Scientist: The target is an ABM domain-containing protein from an Oscillospiraceae bacterium, and its sequence is MYNIYVVFKCFEGKREAFIERVKKEGIVDAVRSEDGCYMYDYYFSEKDPNELLLIEKWETKRHQEIHIAQPHMAKLREFKNDYIESTALGEFEIK
The starting binder, a 63-residue minibinder, is MLTIEDIMYRIAQQVFEEDPDIKSYESEPDGNILYVTAEYKDGSTKTYEIEIRPRESDNDLPH

The predicted pose of the binder on its target:
Amino acid sequence: MYNIYVVFKCFEGKREAFIERVKKEGIVDAVRSEDGCYMYDYYFSEKDPNELLLIEKWETKRHQEIHIAQPHMAKLREFKNDYIESTALGEFEIK
Amino acid sequence: MLTIEDIMYRIAQQVFEEDPDIKSYESEPDGNILYVTAEYKDGSTKTYEIEIRPRESDNDLPH
């Protein structure tokens, strides 16, 4: 299992609109339908209204690499920077 | 601002709160590791470690 987390810093007032846009464009449903996708879930930060967390679980690192190359991810790239100021990510394991 | 601890707590919620076999769990952070002790409904206990490894970000890549 290849597991990552992604912290998005959104421009002020843009966090909810970003999630609505990603859902409206069908990107969330498309990612969750990808081969090897076990989790692709967004969470709002309770402490910071401009932060959100994404948790992803993939069967392998290769599955996640294929995911980034998908057309629906190319669509995300077209508008992401209108909403997202910066992105920080990491890996996690459960033992 | 989300901390490493906040991230570890959210992961624990997804894994342990939604498990129908788990009665309860407790956790304690130490740096980039969250130590979890789960009590199962059958009375058994198990320990887990959630380890976070931050990476360099790339704002141009979608996720």
Where does the binder sit?

Colleague: Three parts of it do the work. Its first helix lays I7, R10, I11, Q14 and V15 over target residues such as Y5, Y43, L53, F92 and I94. Its third strand, roughly E49 to S57, runs beside target residues 87 to 95 and pairs with them backbone to backbone. Its two ends reach outward: L2 nestles against target V7, S45, E51 and L53, while P62 rests on target M73, L76 and R77. The structures are computed models, and each verdict on binding is likewise a prediction from the modelled interface, not a measurement.

Scientist: Start with I7→V + R55→E. Binder I7 sits on target Y5. Binder R55 pairs with target L89 through the backbone, lies against G90 and E91, and forms a salt bridge with E91. What do these swaps do to the strength of the complex?

Colleague: They are predicted to weaken it, so the template stays as it was. V7 still touches Y5, and E55 keeps its backbone pairing, but its negative charge now sits near target E91. That repulsion may contribute, though I7→V came along and the two can't be separated.

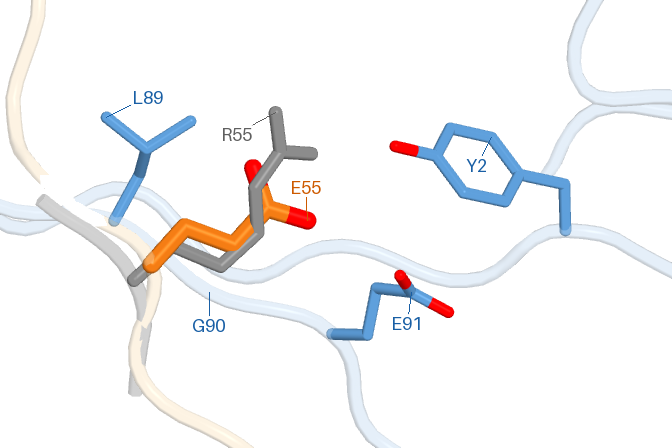
Close-up of R55→E with target residues Y2, L89, G90 and E91; the old side chain is gray, the new one orange and the target's residues blue. Dashes in these pictures mark polar contacts in a single prediction; some don't hold up in repeat predictions, and the text doesn't count them.

Scientist: Next, I11→A + R53→Q + R55→Y. Binder I11 packs against target F92, R53 pairs with E91 through the backbone, and R55 is the same E91 partner as before. Would this make the binder better?

Colleague: Probably not; it is predicted to be far worse, and the template is kept. Y55 actually gains hydrogen bonds to target Y2 and E91, and Q53 keeps its backbone pairing. A11 still meets F92, but with a much smaller side chain, which may fill the spot poorly. Binder D6 also loses its contacts with target K47. No single swap can be blamed.

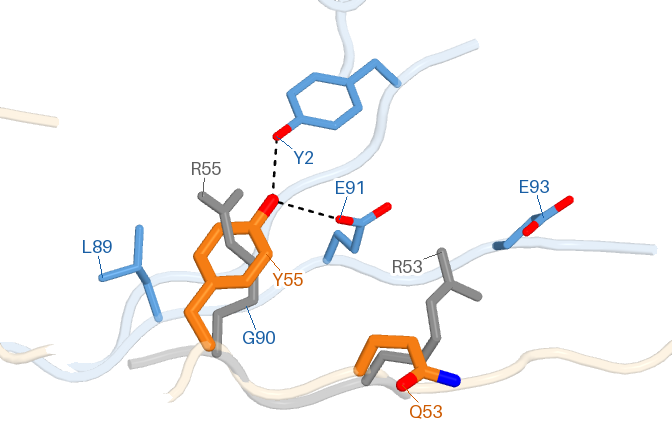
Close-up of R55→Y and R53→Q with target residues Y2, L89, G90, E91 and E93.

Scientist: Now D6→E + N59→S. Binder D6 makes a salt bridge with target K47. Binder N59 touches S86, with hydrogen bonds to K80 and to the backbone of T87. How should this variant be ranked against the template?

Colleague: Level with it, by prediction, so nothing is carried forward. E6 trades K47 for a hydrogen bond to the backbone of target E46, and S59 has no lasting contact at all. Elsewhere, binder R10 picks up a salt bridge with target E46, which might offset what is lost.

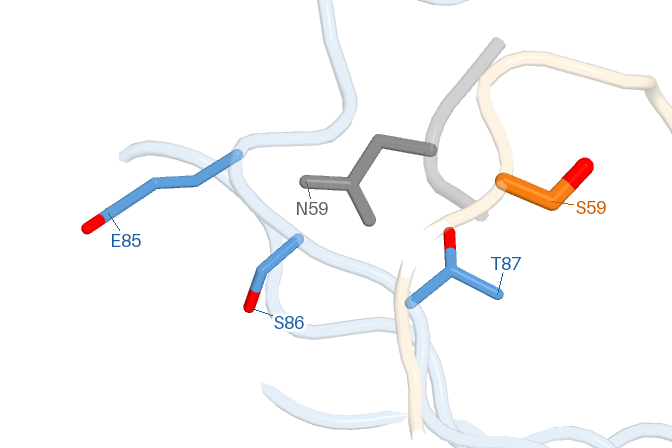
Close-up of N59→S with target residues E85, S86 and T87.

Scientist: Then R10→Q + Q14→Y. Binder R10 lies on target Y43 and L53; Q14 touches M39 and Y43 and hydrogen-bonds to Y43. Is the pair expected to be affinity-enhancing or affinity-reducing?

Colleague: Neither is expected, and the template stands. Q10 keeps L53 but lets go of Y43. Y14 gives up the hydrogen bond and M39, yet holds Y43 and reaches target I55. An aromatic ring seems tolerable among these largely nonpolar neighbours, at least in this pairing.

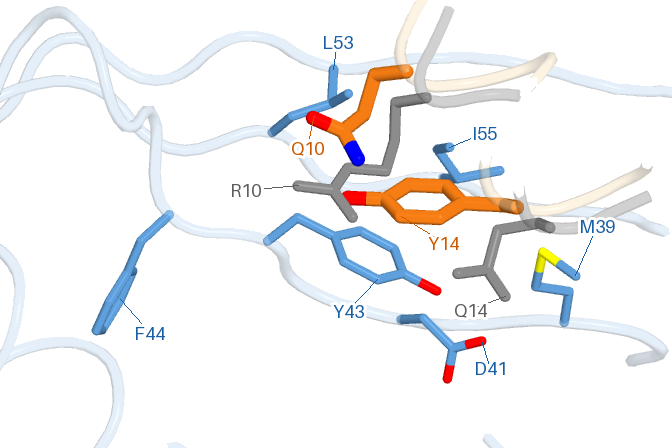
Close-up of Q14→Y and R10→Q with target residues M39, D41, Y43, F44, L53 and I55.

Scientist: What about M1→R + I7→F + E51→D? Binder M1 packs on target E51, and I7 on Y5. Binder E51 pairs with target E93 through the backbone, despite the like charge there, and bridges to K95. Does the binder bind the target better with these?

Colleague: No, the prediction is much worse, so the template is unchanged. R1 finds no steady partner. F7 covers target Y5 and V7, and D51 keeps the backbone pairing but loses the salt bridge to K95. Binder R10 also drops Y43. The contacts don't show which of the three swaps does the damage.

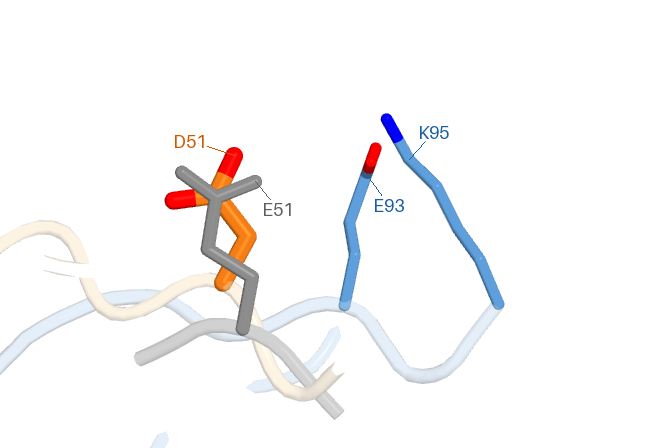
Close-up of E51→D with target residues E93 and K95.

Scientist: Try L2→Q + I7→R + L61→P. Binder L2 is buried against target V7, S45, E51 and L53, I7 is on Y5, and L61 makes a backbone hydrogen bond to K80. What happens to the strength of the complex?

Colleague: It is predicted to drop sharply, and the template remains. The model can't place this variant reliably on the target, so there are no new contacts to read. Putting polar or charged side chains where leucine and isoleucine met nonpolar target residues is a plausible cause, but L61→P could share in it.

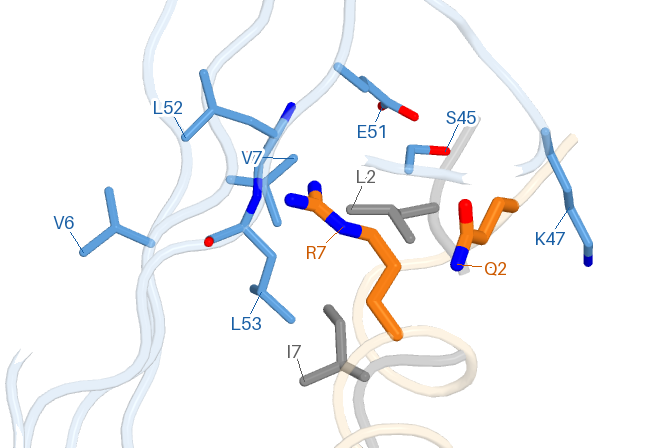
Close-up of L2→Q and I7→R, the variant laid onto the earlier design's pose, with target residues V6, V7, S45, K47, E51, L52 and L53.

Scientist: Now the strand, with I50→F + P54→T. Binder I50 packs on target I94, while P54 only grazes Y5, L89 and G90. Would this make a better binder?

Colleague: Probably not; it looks far worse in the predictions, and the template is kept. Again the binder has no dependable placement, so its contacts can't be compared. Phenylalanine is bulkier than isoleucine and may not fit beside I94, but P54→T is not ruled out.

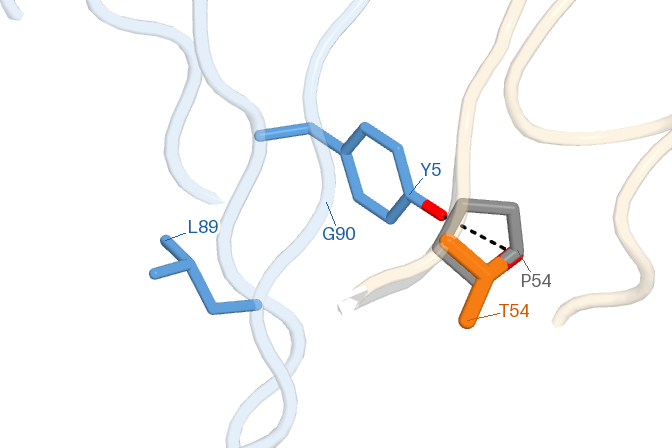
Close-up of P54→T with target residues Y5, L89 and G90.

Scientist: Consider D6→L + I11→Y. Binder D6 holds target K47 by charge, and I11 sits on F92. Where does this variant rank against the template?

Colleague: Well below it, as predicted, so neither swap is carried forward. Y11 gains plenty on paper: a hydrogen bond to target K57 and packing on K57, F92 and I94. L6 touches only S45, and it cannot pair with K47's charge. Losing that pair can't be the whole story, since D6→E lost it too and came out level. Binder M1 and L2 also give up contacts nearby, so the larger tyrosine may disturb the fit.

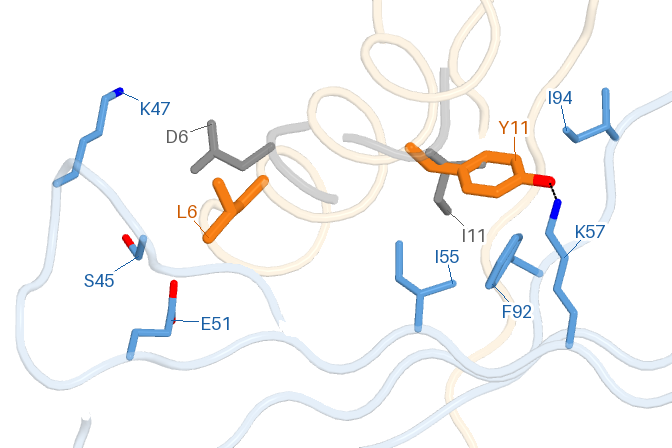
Close-up of I11→Y and D6→L with target residues S45, K47, E51, I55, K57, F92 and I94.

Scientist: R55→E comes back, this time as I50→L + R55→E. The old contacts are I50 on target I94, and R55 with L89, G90 and E91. Is this expected to be enhancing or reducing?

Colleague: Neither; it is predicted to match the template, which stays. L50 still packs on I94, a modest change between two nonpolar side chains. E55 again sits near the like charge of target E91, yet this time without a visible penalty. So that repulsion alone is a doubtful explanation for the earlier loss with I7→V.

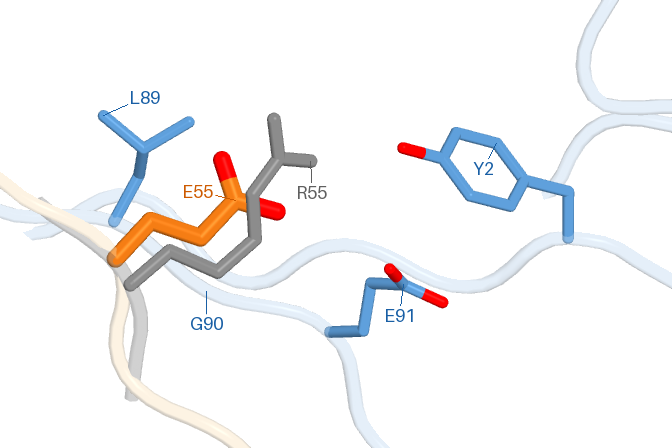
Close-up of R55→E with target residues Y2, L89, G90 and E91.

Scientist: Next is I11→E + Q14→Y + P54→M. On the target, I11 touches F92, Q14 touches M39 and Y43, and P54 has only faint contact with Y5, L89 and G90. Does the binder bind better?

Colleague: No, much worse by prediction, and the template holds. The variant gets no trustworthy pose. Q14→Y was tolerated earlier beside R10→Q, so suspicion falls more on the other two. A negative charge facing aromatic F92 is a likely problem, though P54→M is untested alone.

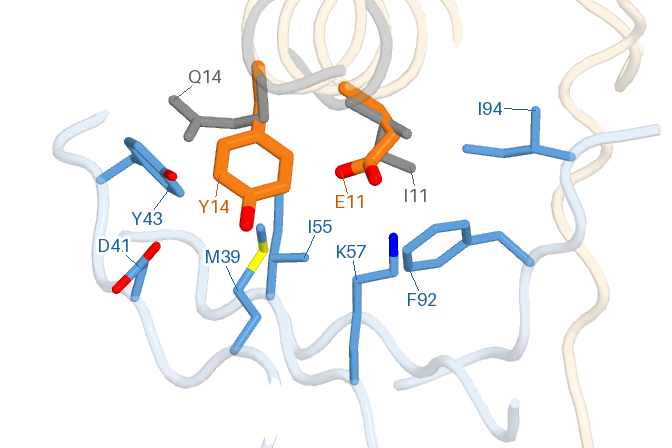
Close-up of I11→E and Q14→Y, the variant laid onto the earlier design's pose, with target residues M39, D41, Y43, I55, K57, F92 and I94.

Scientist: Now D6→E + R55→Y + N59→H. That touches the K47 salt bridge, the E91 salt bridge, and N59's contacts with target K80, S86 and T87. What does it do to the strength of the complex?

Colleague: Nothing notable is predicted, so the template doesn't change. E6 only skims target S45 and E46. Y55 keeps its backbone pairing with L89, packs there and on G90, and hydrogen-bonds to E91. H59 packs on L89, with a backbone hydrogen bond to T87. Tyrosine's polar and aromatic character may make up for the lost charge pair at 55.

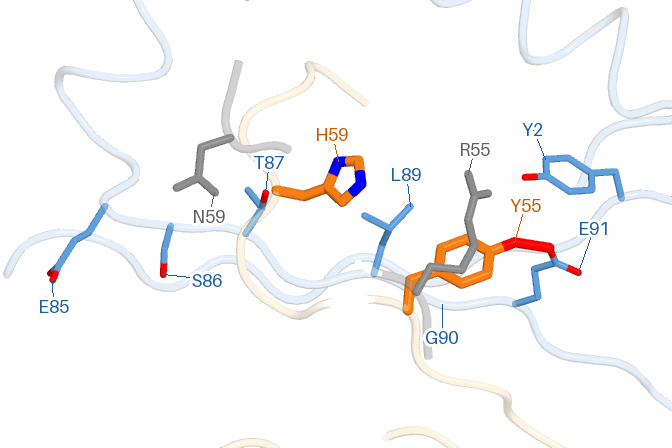
Close-up of R55→Y and N59→H with target residues Y2, E85, S86, T87, L89, G90 and E91.

Scientist: Take S57→G + P62→K. Binder S57 hydrogen-bonds to the backbone of target T87, and P62 packs on M73, L76 and R77. Would the binder be better?

Colleague: Probably not; it is predicted to be unchanged, and the template stays. G57 has no lasting contact, and K62 moves onto target I68. Binder H63 takes over the backbone hydrogen bond to K80 that L61 had made, and also bonds to target E56. Those gains may balance the losses.

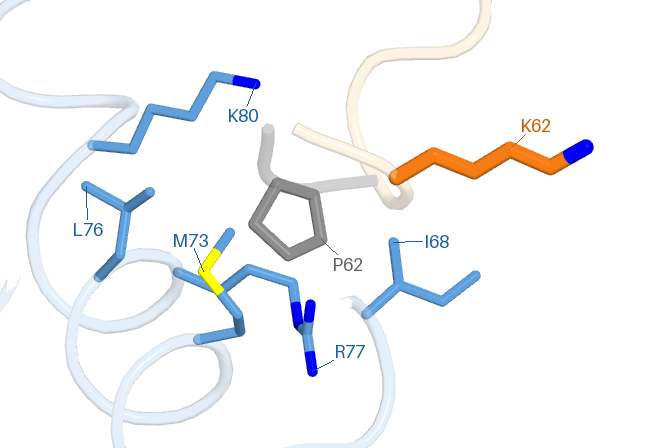
Close-up of P62→K with target residues I68, M73, L76, R77 and K80.

Scientist: Then E56→G + D58→G. Both old side chains barely reach target L89. How does this variant rank against the template?

Colleague: Above it, by prediction, so both glycines are carried forward and this becomes the template. G56 now pairs backbone to backbone with target L89, and G58 does the same with T87. The old side chains offered little, so removing them costs little, and the extra backbone pairing may help. The two swaps were not separated.

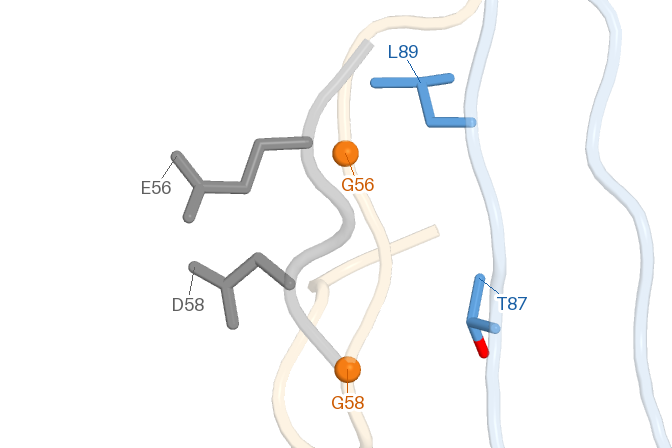
Close-up of E56→G and D58→G with target residues T87 and L89.

Scientist: On that new template, try I11→K + I50→F + P62→L. Binder I11 is on target F92, I50 on I94, and P62 now on I68 and R77 with a backbone hydrogen bond to R77. Enhancing or reducing?

Colleague: Strongly reducing, the predictions say, so the glycine template remains. K11 shifts to target L53, F50 moves from I94 to F92, and L62 keeps only R77. Binder D6 loses K47 as well. A charged lysine in place of I11 is a reasonable suspect, but I50→F has now appeared in two heavy losses.

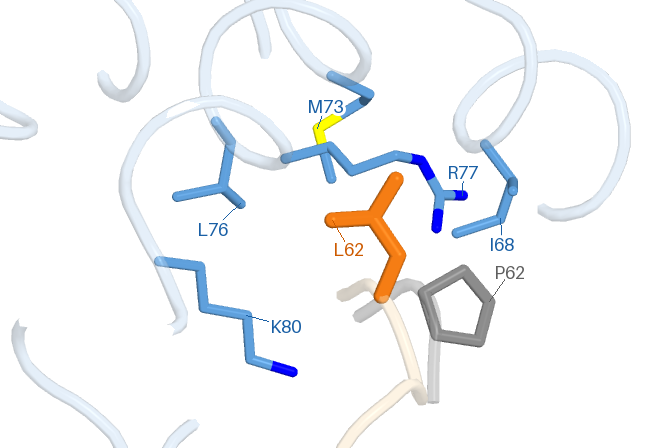
Close-up of P62→L with target residues I68, M73, L76, R77 and K80.

Scientist: From the same template, Q14→L + E51→I + I52→L. Binder Q14 packs on target Y43 and hydrogen-bonds to it, E51 pairs with E93 and bridges to K95, and I52 packs on Y5 and F92. Does the binder bind better?

Colleague: Yes, better by prediction, and all three swaps join the template. L14 keeps Y43 and adds I55. I51 keeps the backbone pairing and packs on target E93 and K95, while L52 holds Y5 and F92. Trading polar groups for nonpolar packing may suit this surface, even at the cost of a hydrogen bond and a salt bridge. Which swap matters most is unknown.

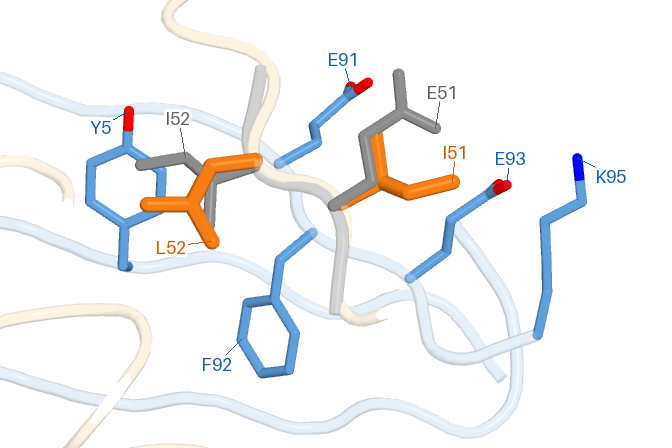
Close-up of E51→I and I52→L with target residues Y5, E91, F92, E93 and K95.

Scientist: With those in place, P62→D + H63→A. Binder P62 packs on target I68 and R77, with a backbone hydrogen bond to R77. H63 touches V6, I68 and L89, with a backbone hydrogen bond to K80. What does this do to the strength of the complex?

Colleague: No notable change is predicted, so the template is kept. D62 still packs on I68 and R77 and adds a salt bridge to R77. A63 keeps only V6 and makes a backbone hydrogen bond to target H67. The new charge pair may offset the lost packing.

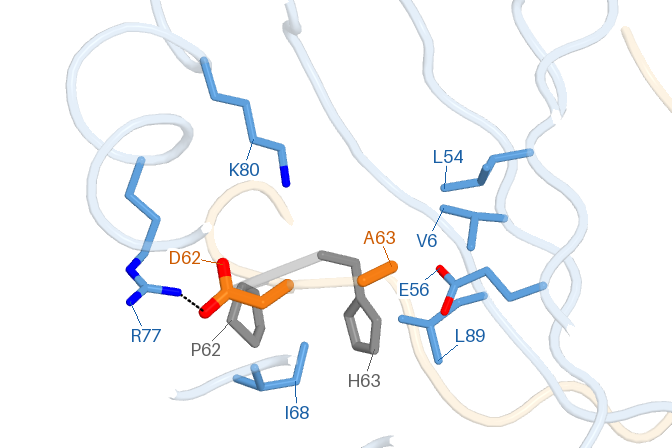
Close-up of H63→A and P62→D with target residues V6, L54, E56, I68, R77, K80 and L89.

Scientist: Which design stands as the best overall?

Colleague: The start plus E56→G + D58→G and Q14→L + E51→I + I52→L, predicted to bind better than the start: MLTIEDIMYRIAQLVFEEDPDIKSYESEPDGNILYVTAEYKDGSTKTYEIILRPRGSGNDLPH

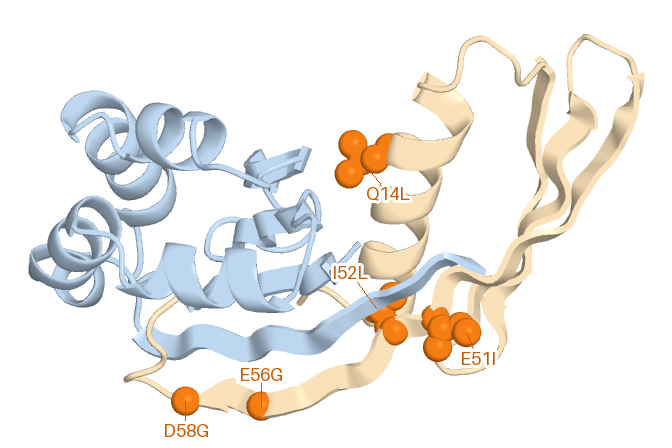
The whole final complex, with the target pale blue, the binder pale orange and the side chains that differ from the start as orange spheres.

Scientist: So what does this target want from a binder?

Colleague: The predictions favor a nonpolar helix face. Position 11 wants isoleucine on target F92 and, in the final model, I55: alanine, tyrosine, glutamate and lysine all came with large losses, though always in company. Position 7 also looks best as isoleucine on Y5; valine, phenylalanine and arginine each sat in a losing variant. Position 14 is more forgiving. Leucine belongs to the best design, and tyrosine was tolerated once.

On the strand, backbone pairing with target residues 87 to 95 is the constant. Glycines at 56 and 58 are favored together, as are isoleucine at 51 and leucine at 52 alongside L14. Position 50 accepts isoleucine or leucine against I94, but phenylalanine is best avoided. Position 55 is ambiguous: arginine can pair with E91, yet glutamate and tyrosine each came out level once and lower once.

At the edges, keep leucine at 2 against V7 and L53, since its one polar replacement fell in a failing variant. Acid at 6 can be aspartate or glutamate. Positions 59, 62 and 63 tolerate several changes, so they look like poor places to seek large gains. Above all, avoid placing charge on the helix's nonpolar face, and treat changes at P54 with caution, because both came with heavy predicted losses.